# Minibinder designs against the leucine-rich repeat-containing protein 57-like of Saccoglossus kowalevskii

The binder covered a face of the Saccoglossus kowalevskii leucine-rich repeat-containing protein 57-like that is made of strands and their adjoining loops. Aromatic and aliphatic side chains lay across this surface, interspersed with charged and polar ones. Nothing was tested in the lab; all structures and effects on binding were a model's predictions.

Target sequence: MAGRKPRWDPEDKSYDAAACGLSQIPDEILREPLRHQVRVIELRENQIEDLPPNIGTLWPELRALSLWNNKLRYIPESVGDLKKLEYLHVYGNPLERLPASLTRLTNLKTFICDRIKGVLSEDVRILNNPTKIRKLWDELFPQKTGM

Starting binder sequence: MSLQKQLPAQSIILDLADPDNDEMTDEDKVEGLEKLAEFFGGLSESERRDFVRAMFPPPAIAEILNRLISAIRKSNASPEVADKLERVLRALLQ

In silico complex, binder last:
């Protein structure tokens, strides 16, 4: 047990659960009242292996999602339904691929990830503006050429 | 400190440390450095380390901080702002 407990900040609408020994998303942000209020979720440095497949509808106000240093192999396709998401940090997860639905995150300003075998070879990718992010999407999810 | 309070500072750092960013005027750079000096000035040493650890992947930290120090040295920021911020950043590199 990490001994640290999650903290909700109602002024910032932020949920800080960094390094809390979690293996799954805390129930309190899956339910009312926080589900519809949360704008920022910090879940770095836990042991989360799976995200709910419906995350795209869970948090309609979410602007920032930090998941780095967890045990995620996949990001659910529904992530693309997080319409207000501006920041996504997934570095340090054993990801096997990225979902094509990331292209639907039109408000995304920052995306941080690392090497994904057979997909991304760089040790670190910090994409700090929409133009760089769009370029990565074009590389990962090319339109139909030679299909 | 919440991720929401940290993100503006992260954005300023990434913009200033980006060698490909040619959209910032000299005035924009000075303003950014002034905001960073205020941001770090409001934090303890341990809070500064927690911020850097939370915001940047470990392999990128040294490169980002060194690029930011280089941006300070090339800037028109006042010596007071530049010296304070450079000291903070060099401490974080240790």

At the start, the binder's first helix laid Leu3 against target Val40, Leu7 and Gln10 against target Tyr87, and Leu14 against target Ile126 and Asn128. A second binder segment, from Ala54 to Pro59, met a patch that included target Arg44, Trp68 and Tyr91. All changes below were made in the binder.

## 1. p.Ser2Arg and p.Ala54Val

The design carrying p.Ser2Arg and p.Ala54Val scored below the starting binder. Near the N terminus, Ser2 had hydrogen-bonded to target Asp12, whereas the longer arginine formed a salt bridge with target Asp9. In helix 3, valine kept alanine's contact with target Arg44 and its backbone hydrogen bond to target Trp68. Losing the Asp12 bond may have been the cost, but neither change was tried alone. Both were dropped.

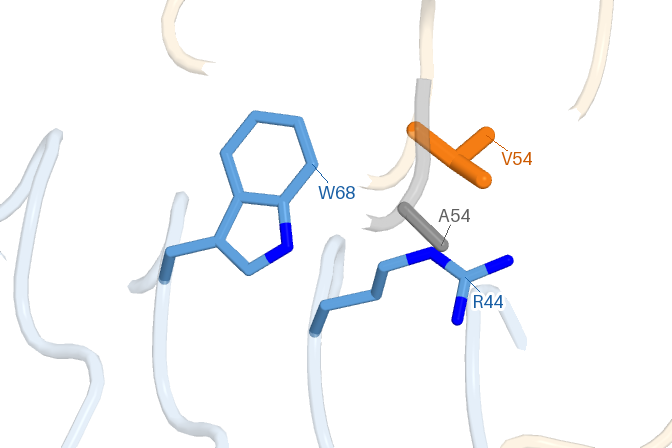
The p.Ala54Val change beside target Arg44 and Trp68, with the old side chain in gray, the new one in orange and target residues in blue. Dashes in these pictures mark polar contacts in a single prediction; the text follows the consensus of the predictions, so the two can differ.

## 2. p.Pro57Gly

With p.Pro57Gly, predicted binding was weaker than for the starting binder, which remained the best design so far. This loop proline had nestled against target Tyr91, Ile112, Val124 and Ile126; glycine only grazed target Trp68 and Tyr91. Binder Pro58 also lost target Tyr91, and Pro59 lost target Val124. New hydrogen bonds from binder Ser11 and Asp15 to target Asn128 did not compensate. The proline ring probably supplied both nonpolar surface and the rigidity that positioned its neighbors.

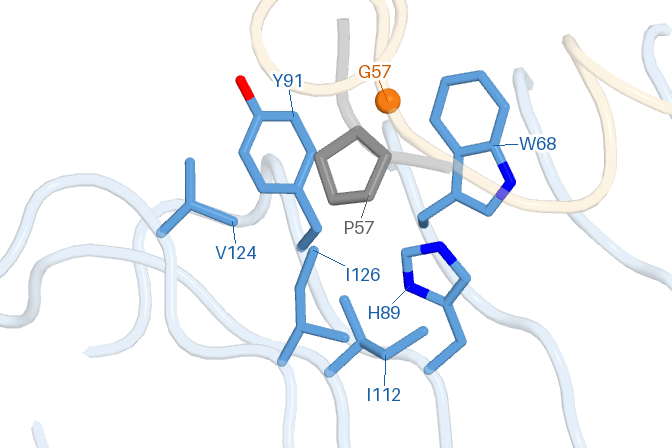
The p.Pro57Gly change with target Trp68, His89, Tyr91, Ile112, Val124 and Ile126.

## 3. p.Leu7Phe

The p.Leu7Phe design scored above the starting binder and became the best design so far. Leucine in helix 1 had rested on target Tyr87 alone, while phenylalanine also reached target Val40, Ala64 and His89. Nearby, the backbones of binder Leu3 and Gln4 gained hydrogen bonds to target Asp12, and Leu3 met target Ser14. The larger, flat ring probably filled the space among these aliphatic and aromatic side chains more completely, helping to seat the start of the helix.

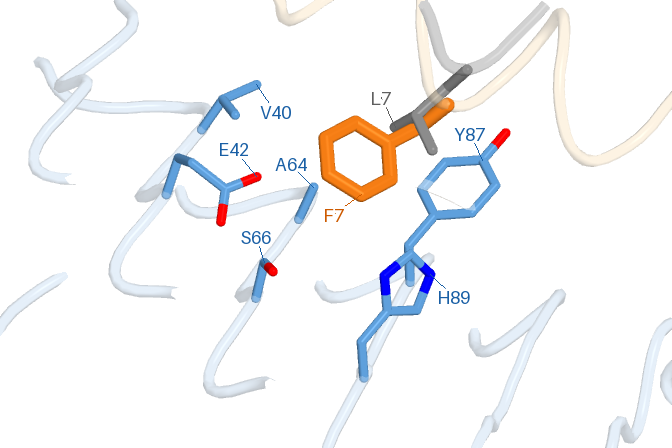
The p.Leu7Phe change among target Val40, Glu42, Ala64, Ser66, Tyr87 and His89.

## 4. p.Pro8Glu and p.Met24Val

Adding p.Pro8Glu and p.Met24Val made the Phe7 design more likely to bind, by the model, and both changes were carried forward. Their own contacts did not explain why: position 8 only brushed target Tyr87 before and after, and loop position 24 had no lasting contact. Elsewhere, binder Arg53 gained a salt bridge to target Glu45 while approaching the like-charged target Arg44, and binder Asp15 lost a hydrogen bond to target Asn128. Proline lacks the amide hydrogen used in helical bonding, so replacing it may have steadied helix 1, although the two changes were never separated.

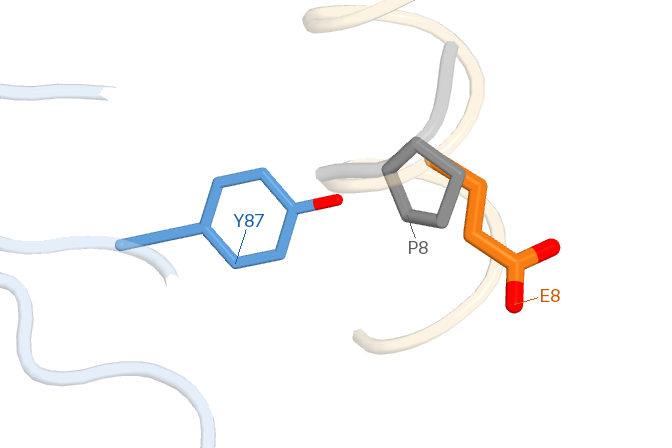
The p.Pro8Glu change next to target Tyr87.

## 5. p.Gln4Thr

The p.Gln4Thr design scored about level with the best design so far, design 4, and was not kept. Threonine still hydrogen-bonded to target Asp12, but gave up glutamine's packing against that residue and target Arg39 and Val40. Binder Leu3 gained contact with target Glu42, and the salt bridge from binder Arg53 disappeared. A short polar side chain seemed sufficient here while the link to Asp12 held.

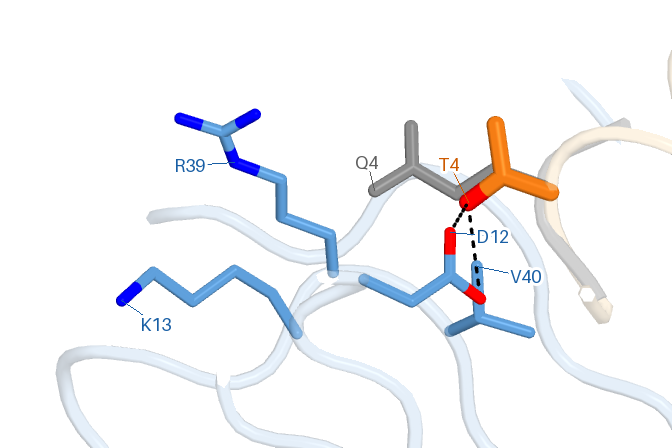
The p.Gln4Thr change with target Asp12, Lys13, Arg39 and Val40.

## 6. p.Ile61Arg

After p.Ile61Arg, predicted binding was essentially unchanged, and design 4 stayed in place. Isoleucine in helix 4 had made no persistent contact, and arginine merely skimmed target Trp68, apparently too lightly to matter. Binder Arg53 lost both its attraction to target Glu45 and its close approach to target Arg44, effects that may have offset each other.

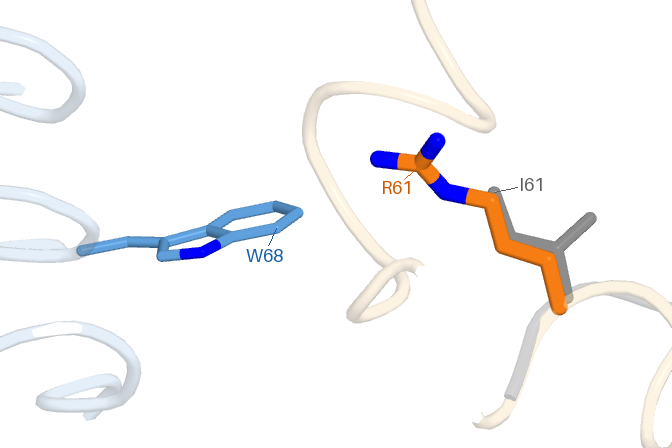
The p.Ile61Arg change near target Trp68.

## 7. p.Met55Ile and p.Phe56Tyr

Together, p.Met55Ile and p.Phe56Tyr scored far below design 4. At the end of helix 3, Met55 had lightly touched target Glu42, Trp68, His89 and Ile112; isoleucine was similarly marginal, with Tyr87 in place of Glu42. In the following loop, Tyr56 lost phenylalanine's faint contact with target Trp68.

Larger shifts appeared in helix 1. Binder Phe7 and Gln10 both let go of target His89, Gln10 moved its hydrogen bond to target Tyr87, and Gln4 lost target Val40. One or both of the replaced residues may have supported that helix from within the binder.

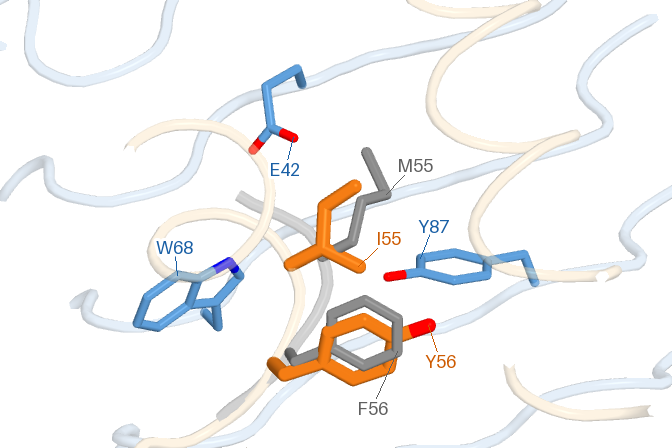
The p.Met55Ile and p.Phe56Tyr changes with target Glu42, Trp68 and Tyr87.

## 8. p.Gln4Thr and p.Arg90Glu

Combining p.Gln4Thr with p.Arg90Glu left the binder about as likely to bind as design 4, by the model. Thr4 again held target Asp12 through hydrogen bonds, and binder Leu3 again reached target Glu42. Position 90 in helix 5 had no regular target partner with either charge. Binder Arg53 lost its salt bridge and Pro59 came away from target Tyr91, at no evident net cost. Neither change was retained.

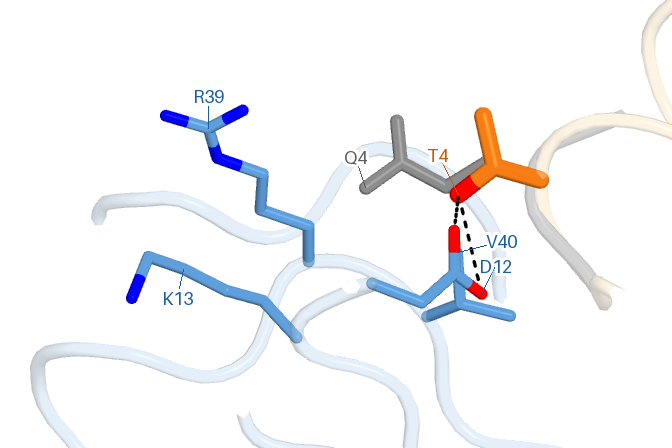
The p.Gln4Thr change beside target Asp12, Lys13, Arg39 and Val40.

## 9. p.Asn76Asp and p.Glu86Ile

The design with p.Asn76Asp and p.Glu86Ile scored on a par with design 4 and was set aside. Neither loop position 76 nor position 86 in helix 5 engaged the target before or after, which probably explained the tolerance. Binder Pro58 picked up target Trp68, while Pro59 lost target Tyr91 and Arg53 lost target Glu45.

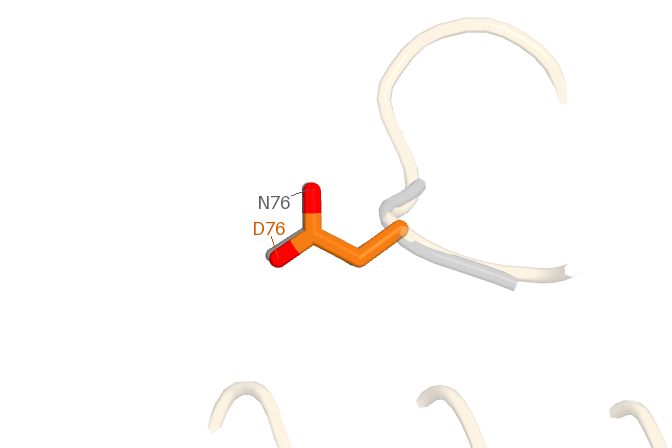
The p.Asn76Asp change, with no target residue close enough to draw.

## 10. p.Phe7Trp and p.Gln10Leu

With p.Phe7Trp and p.Gln10Leu, predicted binding was much weaker than for design 4. Tryptophan lay against target Glu86 and Tyr87, abandoning Val40, Ala64 and His89. Leucine also leaned on target Tyr87 and could not reproduce glutamine's hydrogen bond to His89. Binder Leu3 and Gln4 lost their backbone bonds to target Asp12, although Ala54 regained one to target Trp68. An oversized ring, a missing polar group or both could have unseated helix 1.

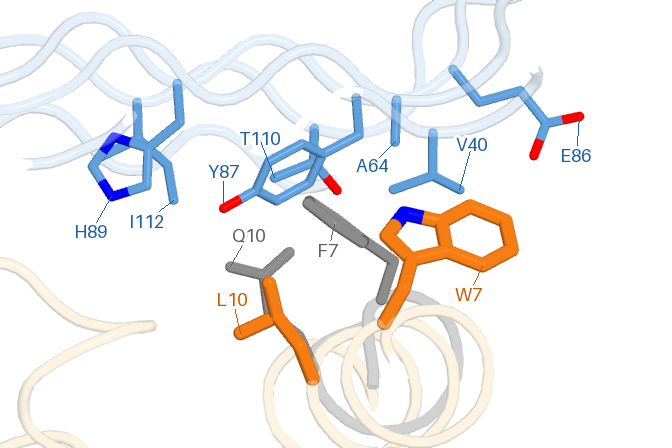
The p.Phe7Trp and p.Gln10Leu changes with target Val40, Ala64, Glu86, Tyr87, His89, Thr110 and Ile112.

## 11. p.Gly42Ala and p.Ile72Val

The changes p.Gly42Ala and p.Ile72Val made no clear difference to predicted binding, so design 4 stood. These small substitutions, in helices 2 and 4 respectively, involved no sustained target contact in either form. The salt bridge between binder Arg53 and target Glu45 again dropped out without an apparent penalty.

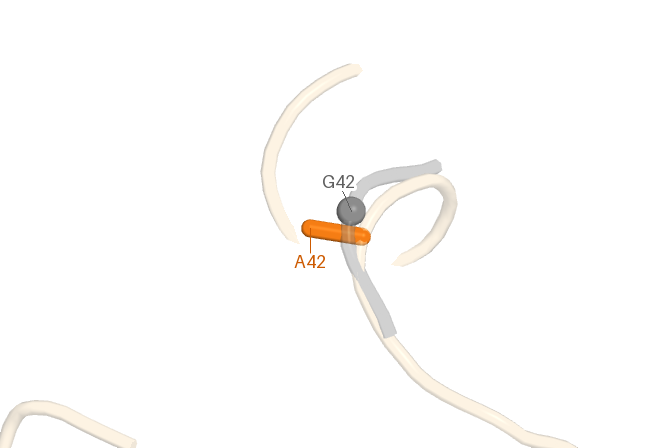
The p.Gly42Ala change, with no target residue near enough to be shown.

## 12. p.Gln4Tyr and p.Leu14Thr

A binder bearing p.Gln4Tyr and p.Leu14Thr was less likely to bind than design 4, by the model. Tyr4 kept its backbone bond to target Asp12 and its contact with Val40, but exchanged glutamine's other interactions for packing against target Arg63 and Tyr87 and a hydrogen bond to target Glu86. Farther along helix 1, Thr14 retained target Asn128 but no longer reached Ile126. Losing that hydrophobic pairing was a plausible cause, though the tyrosine could also have contributed.

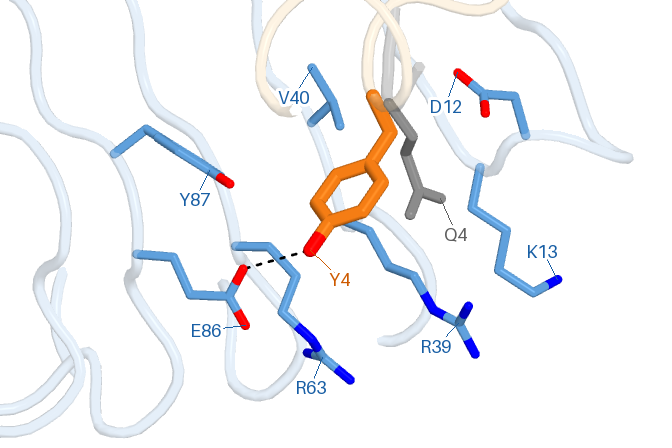
The p.Gln4Tyr change with target Asp12, Lys13, Arg39, Val40, Arg63, Glu86 and Tyr87.

## 13. p.Leu33Arg and p.Ile72Val

The pairing of p.Leu33Arg and p.Ile72Val scored about the same as design 4 and was not adopted. Position 33 in helix 2 and position 72 in helix 4 stayed out of the interface, so the added positive charge found no target partner. Binder Arg53 drew away from target Arg44 and Glu45.

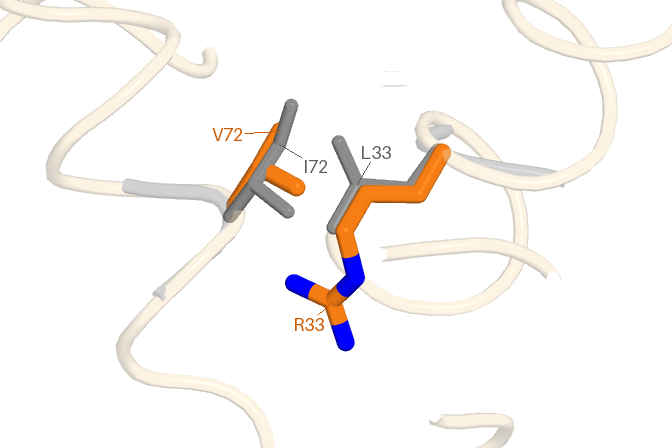
The p.Leu33Arg and p.Ile72Val changes, with no target residue within drawing distance.

## 14. p.Leu3Met and p.Glu23Gly

Predicted binding with p.Leu3Met and p.Glu23Gly was comparable to that of design 4, which was retained. Methionine preserved leucine's backbone bond to target Asp12 and its contacts with target Ser14, Asp16 and Val40, and added Glu42. A flexible nonpolar side chain of similar size seemed to do the same job. Loop position 23 had no stable contact either way, and binder Arg53 no longer sat close to target Arg44.

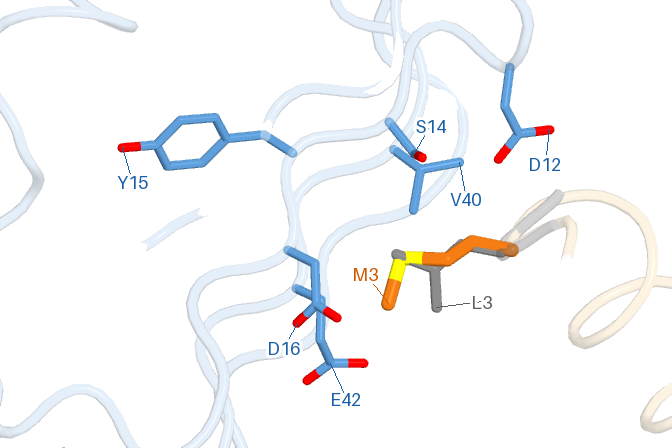
The p.Leu3Met change with target Asp12, Ser14, Tyr15, Asp16, Val40 and Glu42.

## 15. p.Arg53Lys and p.Phe56Met

Introducing p.Arg53Lys and p.Phe56Met made the binder far less likely to bind than design 4, by the model. Lysine in helix 3 lost the salt bridge to target Glu45 and only grazed target Trp68, as position 56 did before and after. As in design 7, binder Phe7 and Gln10 lost target His89, and Gln10 turned to target Tyr87. Binder Pro57 also lost Trp68, while Asp15 regained its bond to target Asn128.

Because the salt bridge had vanished harmlessly in other designs, removal of the Phe56 ring was the likelier cause, but no design isolated it.

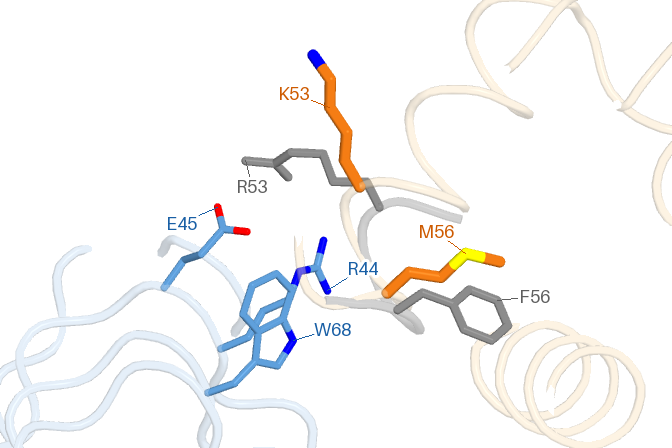
The p.Arg53Lys and p.Phe56Met changes with target Arg44, Glu45 and Trp68.

## 16. p.Gln10Tyr

On its own, p.Gln10Tyr scored far below design 4. Tyrosine settled against target Thr110 and Ile112, giving up glutamine's hydrogen bond to target His89. Earlier in the same helix, binder Leu3 and Gln4 lost hydrogen bonds to target Asp12. The bulky ring probably displaced the helix as well as removing a well-placed polar contact.

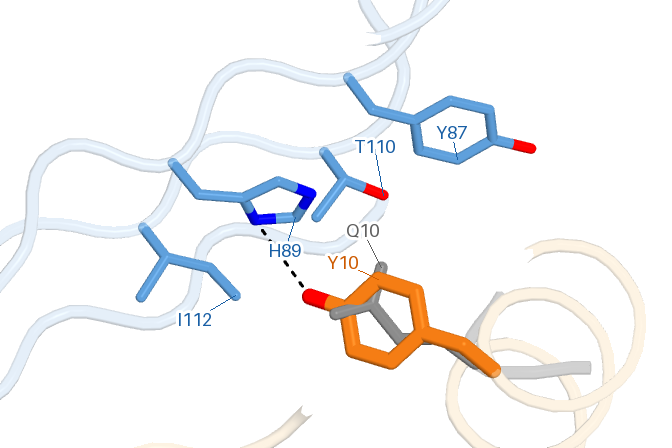
The p.Gln10Tyr change among target Tyr87, His89, Thr110 and Ile112.

## 17. p.Gln4Ser and p.Arg53Asp

With p.Gln4Ser and p.Arg53Asp, the design scored roughly even with design 4 and did not replace it. Serine behaved like threonine, hydrogen-bonding to target Asp12 while binder Leu3 gained target Glu42. Asp53 made only glancing contact with target Trp68. That a charge reversal was tolerated suggested that arginine offered little net benefit beside the oppositely charged target pair Arg44 and Glu45.

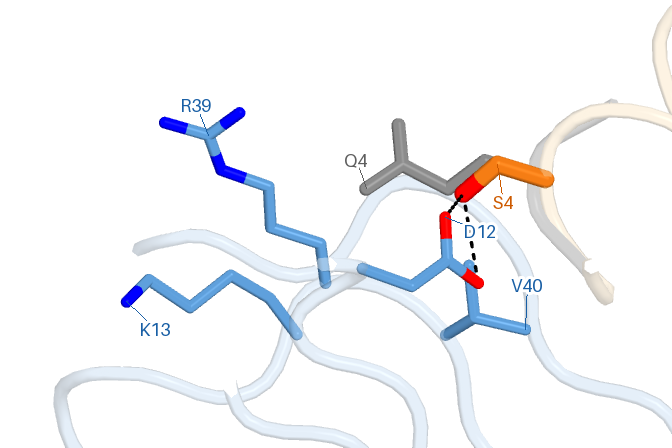
The p.Gln4Ser change with target Asp12, Lys13, Arg39 and Val40.

## 18. p.Arg90Glu

Tried alone, p.Arg90Glu left predicted binding much as it was in design 4 and was not kept. Neither side chain at this helix 5 position engaged the target, consistent with design 8. Binder Arg53 once more parted from target Arg44 and Glu45.

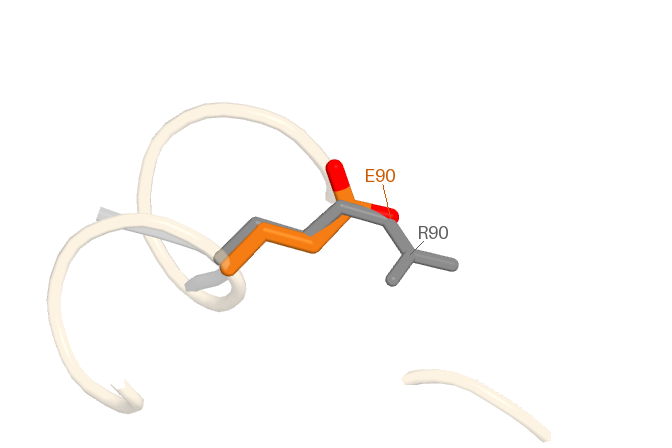
The p.Arg90Glu change, with no target residue close enough to appear.

## The final design

Design 4 was the best overall. It carried p.Leu7Phe, p.Pro8Glu and p.Met24Val and scored far above the starting binder, with an interface that was predicted with confidence.

Final binder sequence: MSLQKQFEAQSIILDLADPDNDEVTDEDKVEGLEKLAEFFGGLSESERRDFVRAMFPPPAIAEILNRLISAIRKSNASPEVADKLERVLRALLQ

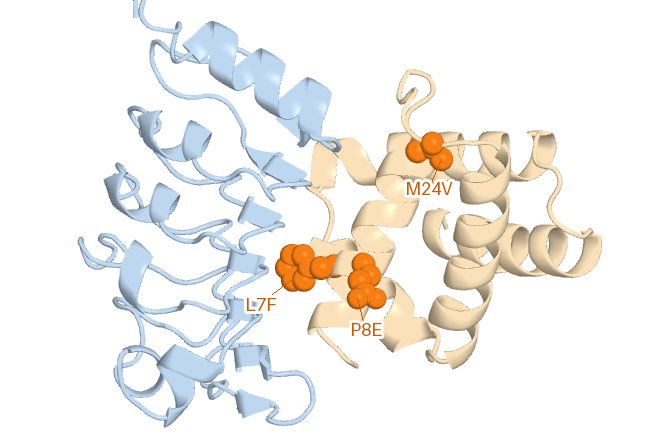
The whole final complex, with the target in pale blue, the binder in pale orange and the side chains that differ from the start as orange spheres.

## What this target wants from a binder

The predictions favored a first helix with phenylalanine at position 7, against target Val40, Ala64, Tyr87 and His89, and glutamine at position 10, hydrogen-bonded to His89. Every design that fell far below the best had lost that bond. Glu8 and Val24 were favored as a pair.

At the start of the helix, leucine or methionine suited position 3, and glutamine, threonine or serine at position 4 maintained the link to target Asp12, which binder Ser2 also bonded. At the other end, the best model placed binder Leu14 on target Ile126 and paired binder Asp18 with target Lys132. The second anchor was the binder's run of prolines, with Pro57 covering target Trp68, Tyr91, Ile112, Val124 and Ile126.

The predictions argued against glycine at binder position 57 and tyrosine at position 10. On the less direct evidence of paired changes, they also discouraged Trp7 with Leu10, Tyr4 with Thr14, Arg2 with Val54, and replacing Met55 or Phe56, which hardly met the target but may have braced helix 1. They showed little preference for the salt bridge from binder Arg53, and were indifferent to most changes tried away from the interface.